User: The target is an AsnC/Lrp ligand binding domain-containing transcription regulator from Halobacteria.

Target: MVHAFVMVKTDAGKAEATVDAAREVAAIVEAHIVAGDYDVIAEVDTEEVYDVLHTASTELQGLDGVAETKTYISLD

Starting antibody Fv, each chain numbered sequentially: VH: QVQLVQSGAEVKKPGASVKVSCKASGYIFIYYFMHWVRQAPGQGLEWMGRINPFNGETKYAPRLQDRVTMTRDTSTSTVYMELSSLRSEDTAVYYCARQEGDKGMDYWGQGTTVTVSS VL: DVVMTQSPLSLPVTLGQPASISCKSSQSLPEDVAKNRLHWFQQRPGQSPRRLIYKVSNRASGVPDRFSGSGSGTDFTLKISRVEAEDVGVYYCMQRSDSLYTFGQGTRLEIK

The two are predicted to dock like this:
């Protein structure tokens, strides 16, 4: 079990749409709009680290209005 | 090449249950919601529900929720739909369909005919 | 509950002529296209459904460019610019709201 957090930076005004779309991705356990340098945080649970990278690069970065993602893999 | 292969045709009596399977291949099973959609003879499509194969969470159509159960087996990449207390009105072709993120269902199974006859 | 109403239910079309199928929702769908989950499916005779258009106007992979979708609010349209023999079948719109999905009743397209 791998637990990770993916920070998402969106185009202006796209945070709510991005969260709604992220909740249609099966590996994303939670998604929230946040304040700060990034606009959305997604909590991802997978079986392997490779699956986190797939989720971030394929599922999240492929959504409309997503500019970039940054992934933090939990060590504990 | 994504494939969704469903179990074979079923004939059931009213009051019985039916369990239809849908085996997925050609993609990472746990990343895509799976839907069940049925079609009675000569009728349109009716959405039954969906399952998140990662964690097993389900959402069902309100008028079926008392009778439908969806499960999955991640070791075989298979989803199941069980419909209980069958009625003649449940006679239909049952489809599984994979959801592609926010873009709807991109791949569909071949369909499973369930006939409920008195 | 969101009800999707299609018209016409039967659509005879001469080969090479345009076709237009209407889908109306009982509640307004989001104006932001990124949030709008109005999709179109085709079911050819004896086959499983296939996706044609997703999120109102986006053509799915492998779908010819003679198919197009448009609309907003409660009114959505699927157009075929020139009908071909392979287009015979039933066309369904589908919407998502609150994790519930509903199909229109279908439009049967026939050549004649």
């Amino acid at each position: 079990m791998v637990h990770a957090f993916v920070m998402v930076k969106t185009d202006a005004g796209k945070a709510e749409a991005t969260v709604d779309a992220a909740r249609e991705v099966a590996a994303i356990v939670e998604a929230h709009i946040v304040a700060g340098d990034y606009d959305v945080i997604a909590e991802v649970d997978t079986e392997e680290v490779y699956d986190v990278l797939h989720t971030a690069s394929t599922e999240l970065q492929g959504l409309d209005g997503v500019a970039e993602t940054k992934t933090y893999i939990s060590l504990d | 090449q994504v494939q969704l292969v469903q179990s074979g045709a079923e004939v059931k009596k009213p009051g019985a249950s039916v369990k239809v399977s849908c085996k997925a291949s050609g993609y990472i099973f746990i990343y895509y919601f799976m839907h069940w959609v049925r079609q009675a003879p000569g009728q349109g499509l009716e959405w039954m529900g969906r399952i998140n194969p990662f964690n097993g969470e389900t959402k069902y159509a309100p008028r079926l929720q008392d009778r439908v159960t969806m499960t999955r087996d991640t070791s075989t990449s298979t989803v199941y739909m069980e419909l209980s207390s069958l009625r003649s009105e449940d006679t239909a072709v049952y489809y599984c369909a994979r959801q592609e993120g926010d873009k709807g269902m991109d791949y569909w199974g071949q369909g499973t005919t369930v006939t409920v006859s008195s | 509950d969101v009800v999707m109403t299609q018209s016409p239910l039967s659509l005879p079309v001469t080969l090479g002529q345009p076709a237009s199928i209407s889908c109306k929702s009982s509640q307004s769908l989001p104006e932001d296209v990124a949030k709008n989950r109005l999709h179109w499916f085709q079911q050819r005779p004896g086959q499983s459904p296939r996706r044609l258009i997703y999120k109102v106007s986006n053509r799915a992979s492998g779908v010819p460019d003679r198919f197009s979708g448009s609309g907003s609010g409660t009114d959505f349209t699927l157009k075929i610019s020139r009908v071909e023999a392979e287009d015979v079948g039933v066309y369904y719109c589908m919407q998502r709201s609150d994790s519930l999905y509903t199909f229109g009743q279908g439009t049967r397209l026939e050549i004649k």

Expert: All structures and outcomes here are computed predictions, not measurements.

User: The first candidate pairs heavy-chain F54K with light-chain R37K. F54 rests against target D45 and T46; R37 salt-bridges target D20 and E24. If built, would it beat the starting design?

Expert: Probably not; they are predicted to be even. K54 only grazes the target, and K37 bridges D20 alone. New hydrogen bonds to E24 from heavy-chain Q99 and light-chain Y101 may compensate. Only improvements carry forward, so the starting design remains the running best.

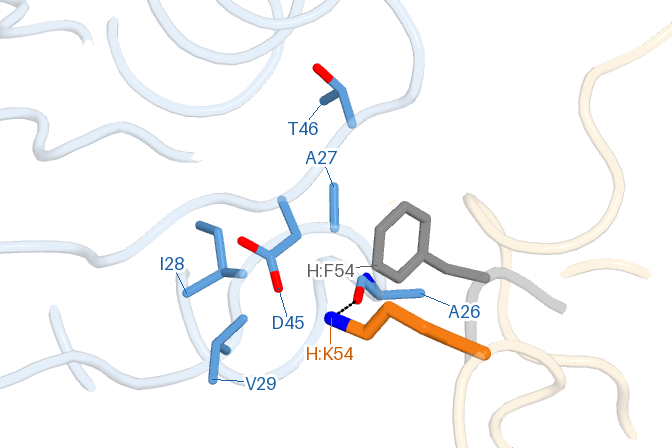
Heavy-chain F54K, old side chain gray and new orange, with target A26, V29, D45 and T46 in blue. Throughout, dashed lines are the polar contacts of just the one model drawn; a bond that most other predictions lack is treated as absent in the text.

User: Heavy-chain D102 touches target A21, near the like-charged E24. Is D102N with light-chain R37K a downgrade from the running best?

Expert: Yes, a predicted downgrade, with no reliable pose to explain it. R37K is tolerated in the first candidate, which casts suspicion on D102N or the combination.

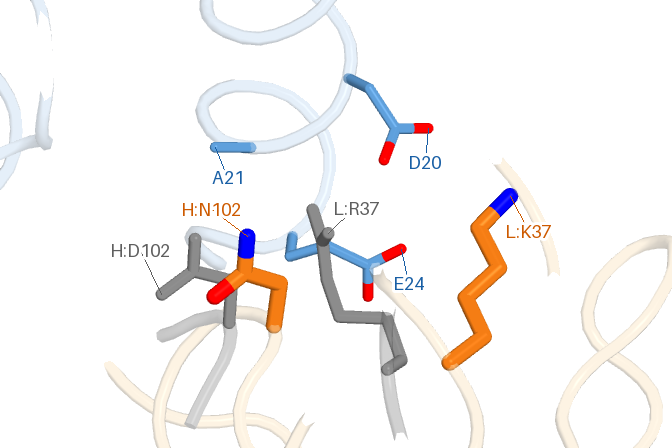
Light-chain R37K and heavy-chain D102N with target D20, A21 and E24.

User: Heavy-chain Y32 grazes target A26 and E59, while heavy-chain Q99 hydrogen-bonds to target E24. Does the Y32F, Q99R candidate bind less well?

Expert: Yes, far less well in the prediction, and its placement is uncertain. Despite its complementary charge, arginine may not fit where glutamine meets E24, though neither replacement is isolated.

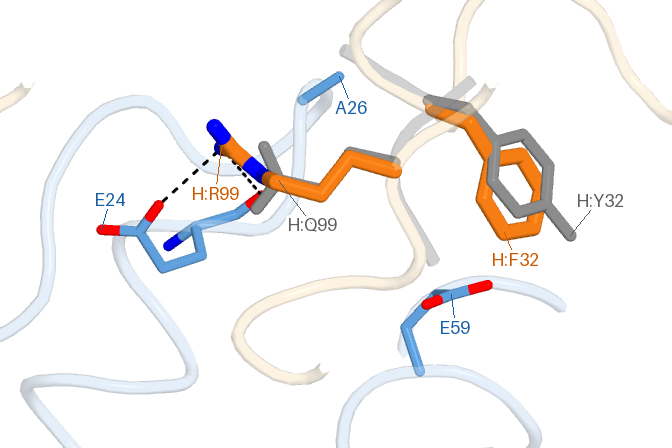
Heavy-chain Q99R and Y32F with target E24, A26 and E59.

User: Do heavy-chain F54Y and D102E, at the contacts with target D45 and A21 respectively, hurt binding?

Expert: No, predicted binding is essentially unchanged. Y54 meets target M1 and V29 and hydrogen-bonds to D45, perhaps offsetting the lost T46 contact. E102 still touches A21 and keeps a negative charge near target E24.

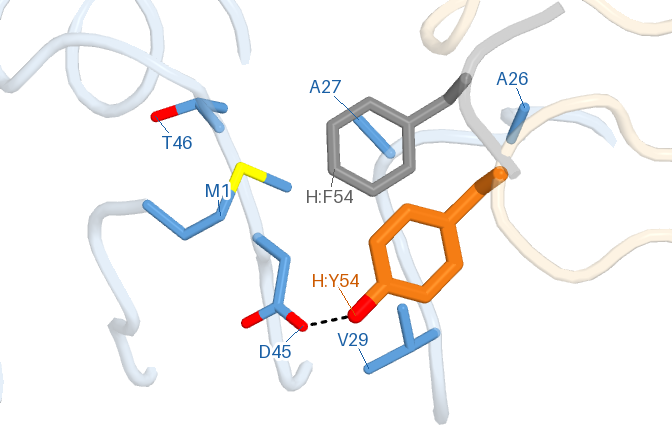
Heavy-chain F54Y with target M1, V29, D45 and T46.

User: Heavy-chain N52 hydrogen-bonds to the target's A26 backbone, and heavy-chain G101 skims target E24. Is N52F with G101Y worse?

Expert: Yes, it is predicted to be far worse, without a dependable pose. Phenylalanine's side chain cannot make that hydrogen bond, although G101Y may contribute too.

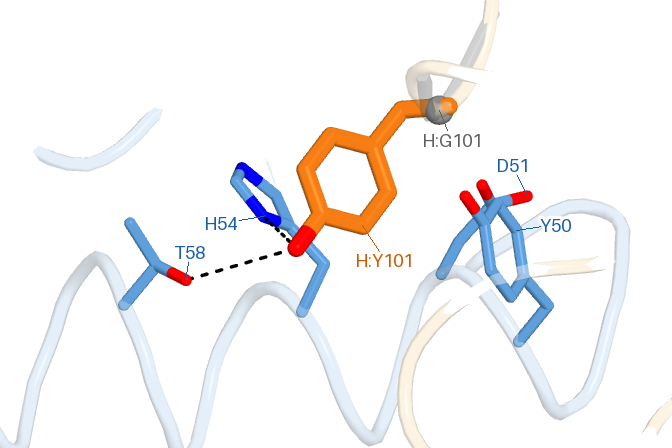
Heavy-chain G101Y, designs overlaid, with target Y50, D51, H54 and T58.

User: Say what heavy-chain N52V and G101N, at those same contacts, do to the interaction.

Expert: They are expected to loosen it greatly. No convincing pose emerges; valine also lacks asparagine's amide, suggesting a shared cause.

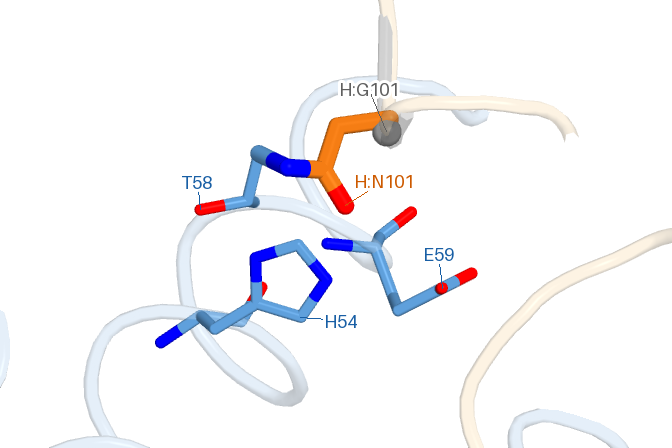
Heavy-chain G101N, designs overlaid, with target H54, T58 and E59.

User: Light-chain R96 salt-bridges target D20 and E24. Would R96Y, with heavy-chain D102K beside target A21, beat the running best?

Expert: Probably not; it is predicted to fall far short. The pose is unresolved, but removing a positive charge from two target acids is a plausible cause.

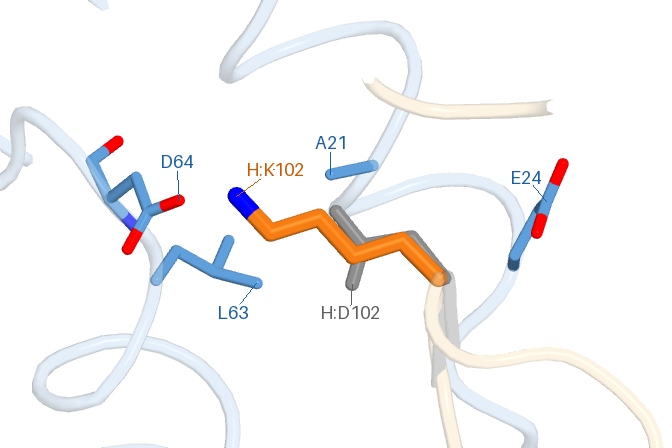
Heavy-chain D102K with target A21, E24, L63 and D64.

User: Light-chain D32 salt-bridges target K14. Should D32Q with heavy-chain D102I be considered a downgrade?

Expert: No, a lateral move as modelled. I102 lies against target A21 and E24. The K14 bridge disappears, as does light-chain K35's bridge to target E16; less repulsion near E24 may balance these losses.

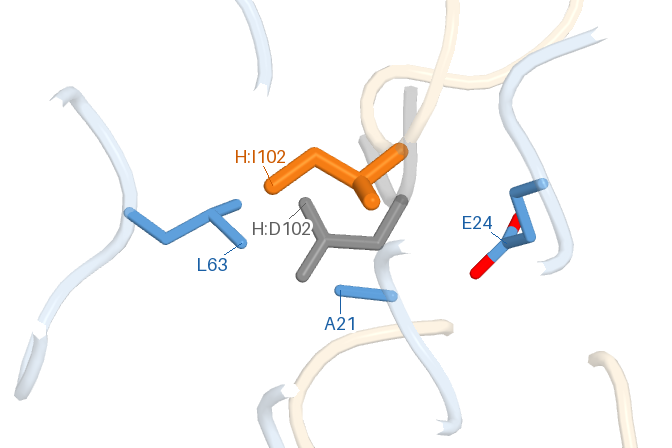
Heavy-chain D102I with target A21, E24 and L63.

User: Heavy-chain Y31 touches target A27 and H54 and hydrogen-bonds to D51; light-chain K55 bridges target D64. Does Y31F with K55R bind less well?

Expert: No, just as well, by prediction. F31 keeps the packing and trades the D51 hydrogen bonds for a backbone bond with target A26, while R55 retains the bridge. The hydroxyl appears dispensable.

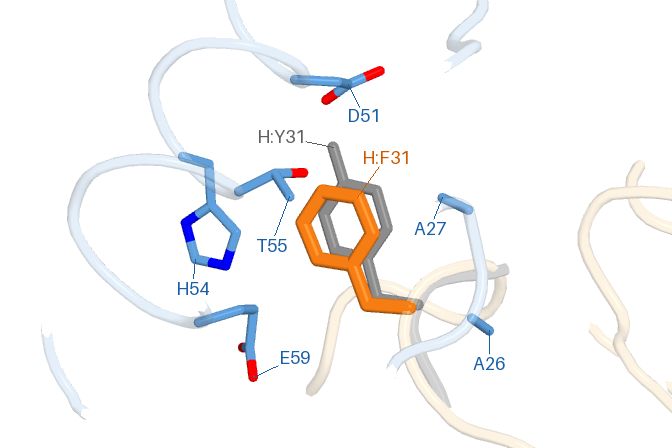
Heavy-chain Y31F with target A26, A27, D51 and H54.

User: Do heavy-chain Y31K and N52H, replacing partners of target D51 and A26, hurt binding?

Expert: Yes, they hurt predicted binding and leave the pose uncertain. Histidine may not reproduce asparagine's hydrogen-bond geometry, but lysine could also be responsible.

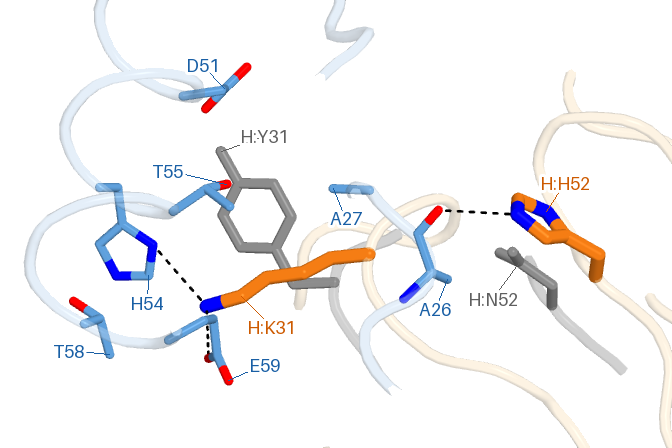
Heavy-chain Y31K and N52H with target A26, A27, D51 and H54.

User: Is the candidate with heavy-chain Y31N and F54Q, replacing the rings against target D51 and D45, worse?

Expert: No, it is computed to be equivalent. N31 hydrogen-bonds to target T55 and, backbone to backbone, A26; Q54 still meets D45. Heavy-chain I28 and Y32 settle against target D51 and E59 respectively. Neither replaced ring seems essential.

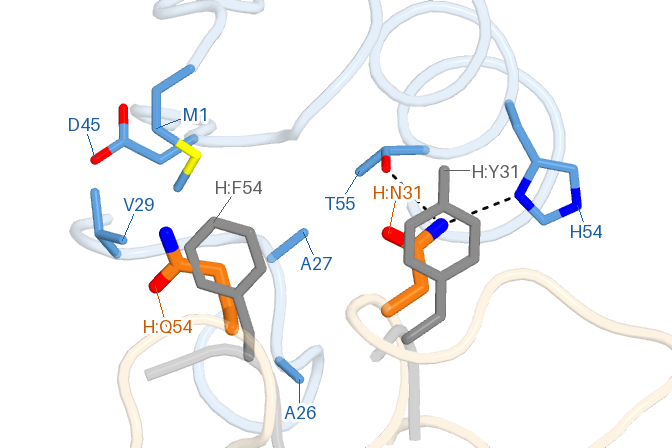
Heavy-chain Y31N and F54Q with target A26, D45 and T55.

User: What do heavy-chain N52V and Q99K do, replacing the amides that hydrogen-bond to target A26 and E24?

Expert: They greatly loosen the modelled interaction, and no trustworthy pose remains. Every replacement so far at either position accompanies a loss, suggesting that one or both amides matter.

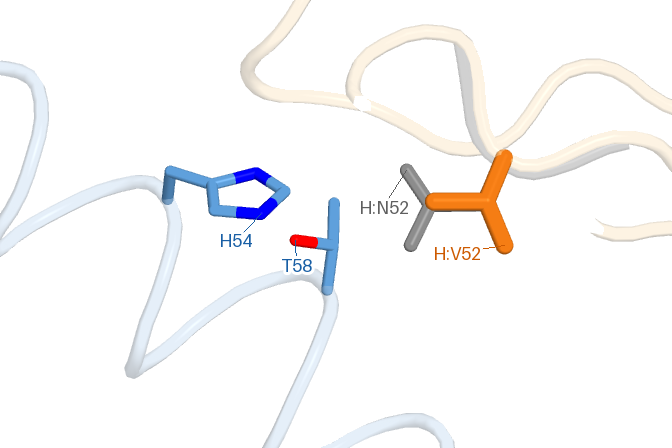
Heavy-chain N52V, designs overlaid, with target H54 and T58.

User: Heavy-chain N55 has no stable target contact, and heavy-chain G101 skims target E24. Would N55R with G101R beat the running best?

Expert: Most likely, yes; it is predicted to bind better and becomes the running best. R55 hydrogen-bonds to the target backbone at A26 and I28, while R101 touches target V25 and salt-bridges E59. Arginine's reach could help at either site.

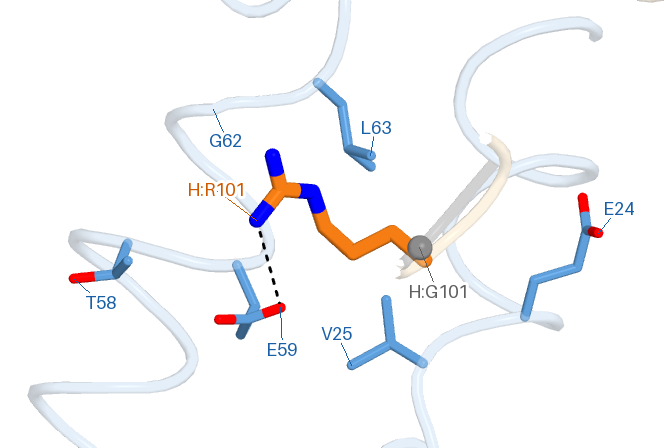
Heavy-chain G101R with target E24, V25 and E59.

User: Light-chain R96 now bridges only target E24. Is R96N a downgrade when paired with heavy-chain N52L, at the target A26 contact?

Expert: Yes, a predicted downgrade. L52 touches A26 without a hydrogen bond, N96 merely brushes E24, and heavy-chain R55 loses both backbone bonds. These losses probably outweigh a new bridge from heavy-chain R50 to E24.

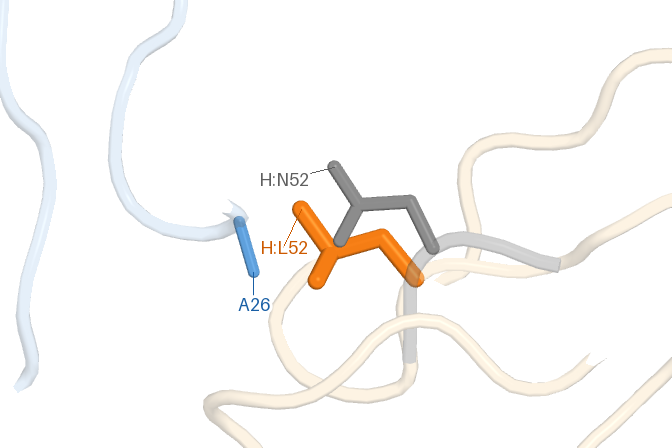
Heavy-chain N52L with target A26.

User: Heavy-chain F33 covers target E24, V25 and A26, while light-chain Y101 grazes E24. Does F33S with Y101F bind less well?

Expert: Yes, less well as modelled. S33 scarcely reaches A26, F101 makes no lasting contact, and heavy-chain R55 swaps its backbone bonds for a bridge to target D45. Losing the ring's broad surface is a plausible cause, though tyrosine's hydroxyl may matter too.

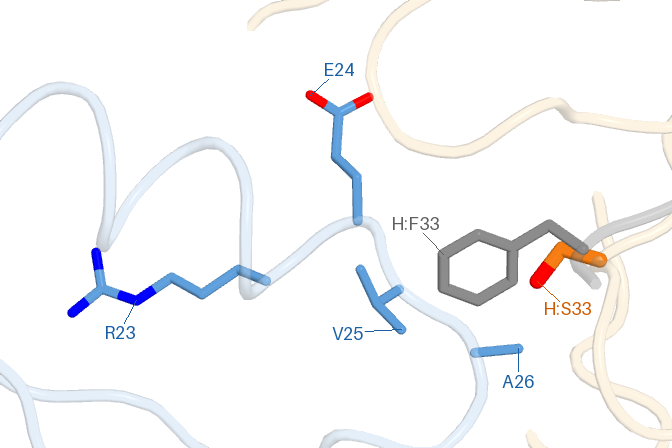
Heavy-chain F33S with target E24, V25 and A26.

User: Heavy-chain I28 brushes target D51, and heavy-chain R101 bridges target E59. Do I28T and the reversion R101G hurt binding?

Expert: No, they help predicted binding, and both carry forward. T28 has no stable contact and G101 only skims the target, but heavy-chain R50 now bridges target E24 and light-chain R37 regains target D20. Those gains may outweigh losing the E59 bridge and light-chain K35's contacts. This also points to N55R as the useful half of the earlier pair.

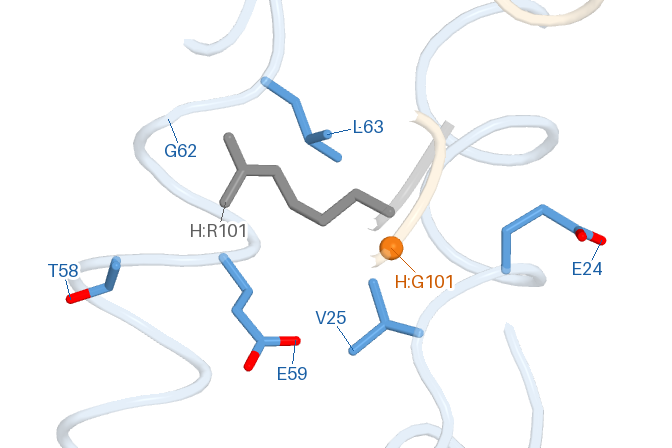
Heavy-chain R101G with target E24, V25 and E59.

User: Light-chain N36 hydrogen-bonds to the target's A17 backbone, and light-chain R96 again bridges target D20 and E24. Is N36I with R96K worse?

Expert: Yes, it is computed to be worse. I36 loses touch with the target, K96 bridges only E24, and the heavy-chain R50 and light-chain R37 bridges vanish, although light-chain K35 regains its contacts. Lysine may span two acids less readily than arginine's broad tip, and the lost hydrogen bond could also count.

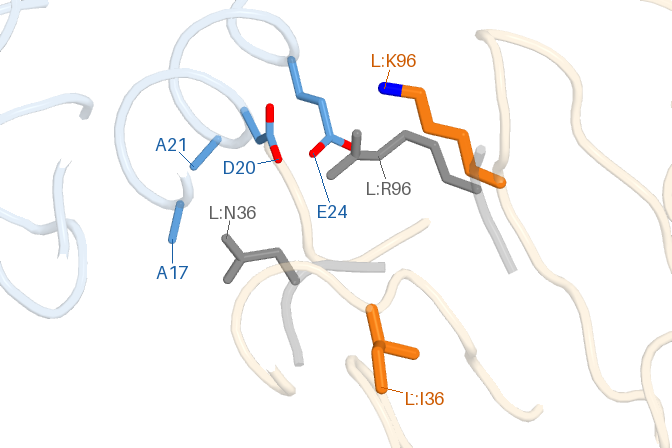
Light-chain R96K and N36I with target A17, D20 and E24.

User: Heavy-chain D102 still touches target A21, while light-chain L38 has no regular target contact. Say what D102S and L38F do.

Expert: They tighten the predicted interaction, and both join the running best. S102 keeps the A21 contact and F38 gains none, so the contacts do not explain the improvement. Shedding a negative charge near an acidic surface might help, as might an indirect effect of F38.

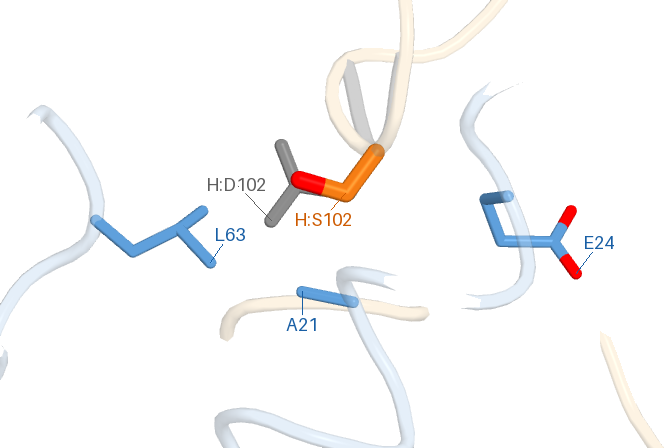
Heavy-chain D102S with target A21, E24 and L63.

User: Which design is best overall?

Expert: The one carrying heavy-chain I28T, N55R and D102S with light-chain L38F. It is predicted to bind far better than the start, with a confidently modelled interface.

Final sequence: VH: QVQLVQSGAEVKKPGASVKVSCKASGYTFIYYFMHWVRQAPGQGLEWMGRINPFRGETKYAPRLQDRVTMTRDTSTSTVYMELSSLRSEDTAVYYCARQEGSKGMDYWGQGTTVTVSS VL: DVVMTQSPLSLPVTLGQPASISCKSSQSLPEDVAKNRFHWFQQRPGQSPRRLIYKVSNRASGVPDRFSGSGSGTDFTLKISRVEAEDVGVYYCMQRSDSLYTFGQGTRLEIK

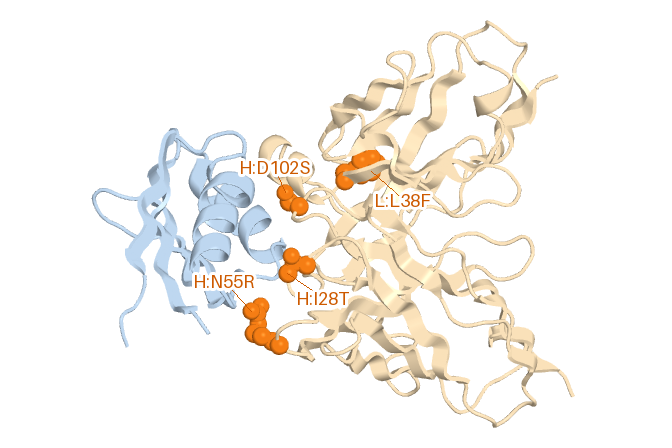
The final complex, target pale blue and binder pale orange, with side chains that differ from the start as orange spheres.

User: What does this target want from a binder?

Expert: The predictions favor arginines and hydrogen-bond donors around the target's helical acids, D20 and E24. Light-chain R96 bridges both, light-chain R37 and N36 engage D20, and heavy-chain R50 and Q99 join light-chain Y101 at E24. At the neighboring target loop, they favor a ring at heavy-chain 33 over V25 and A26, asparagine at heavy-chain 52 for the A26 backbone, and a long arginine at heavy-chain 55, which ends up against target V29. Small, uncharged residues suit heavy-chain 101 and 102, while heavy-chain 31 and 54 accept rings or amides.

They argue against replacing heavy-chain N52 or light-chain R96, shrinking heavy-chain F33, or putting a long positive side chain at heavy-chain 99. Because the replacements come in pairs, each single-position preference remains an inference.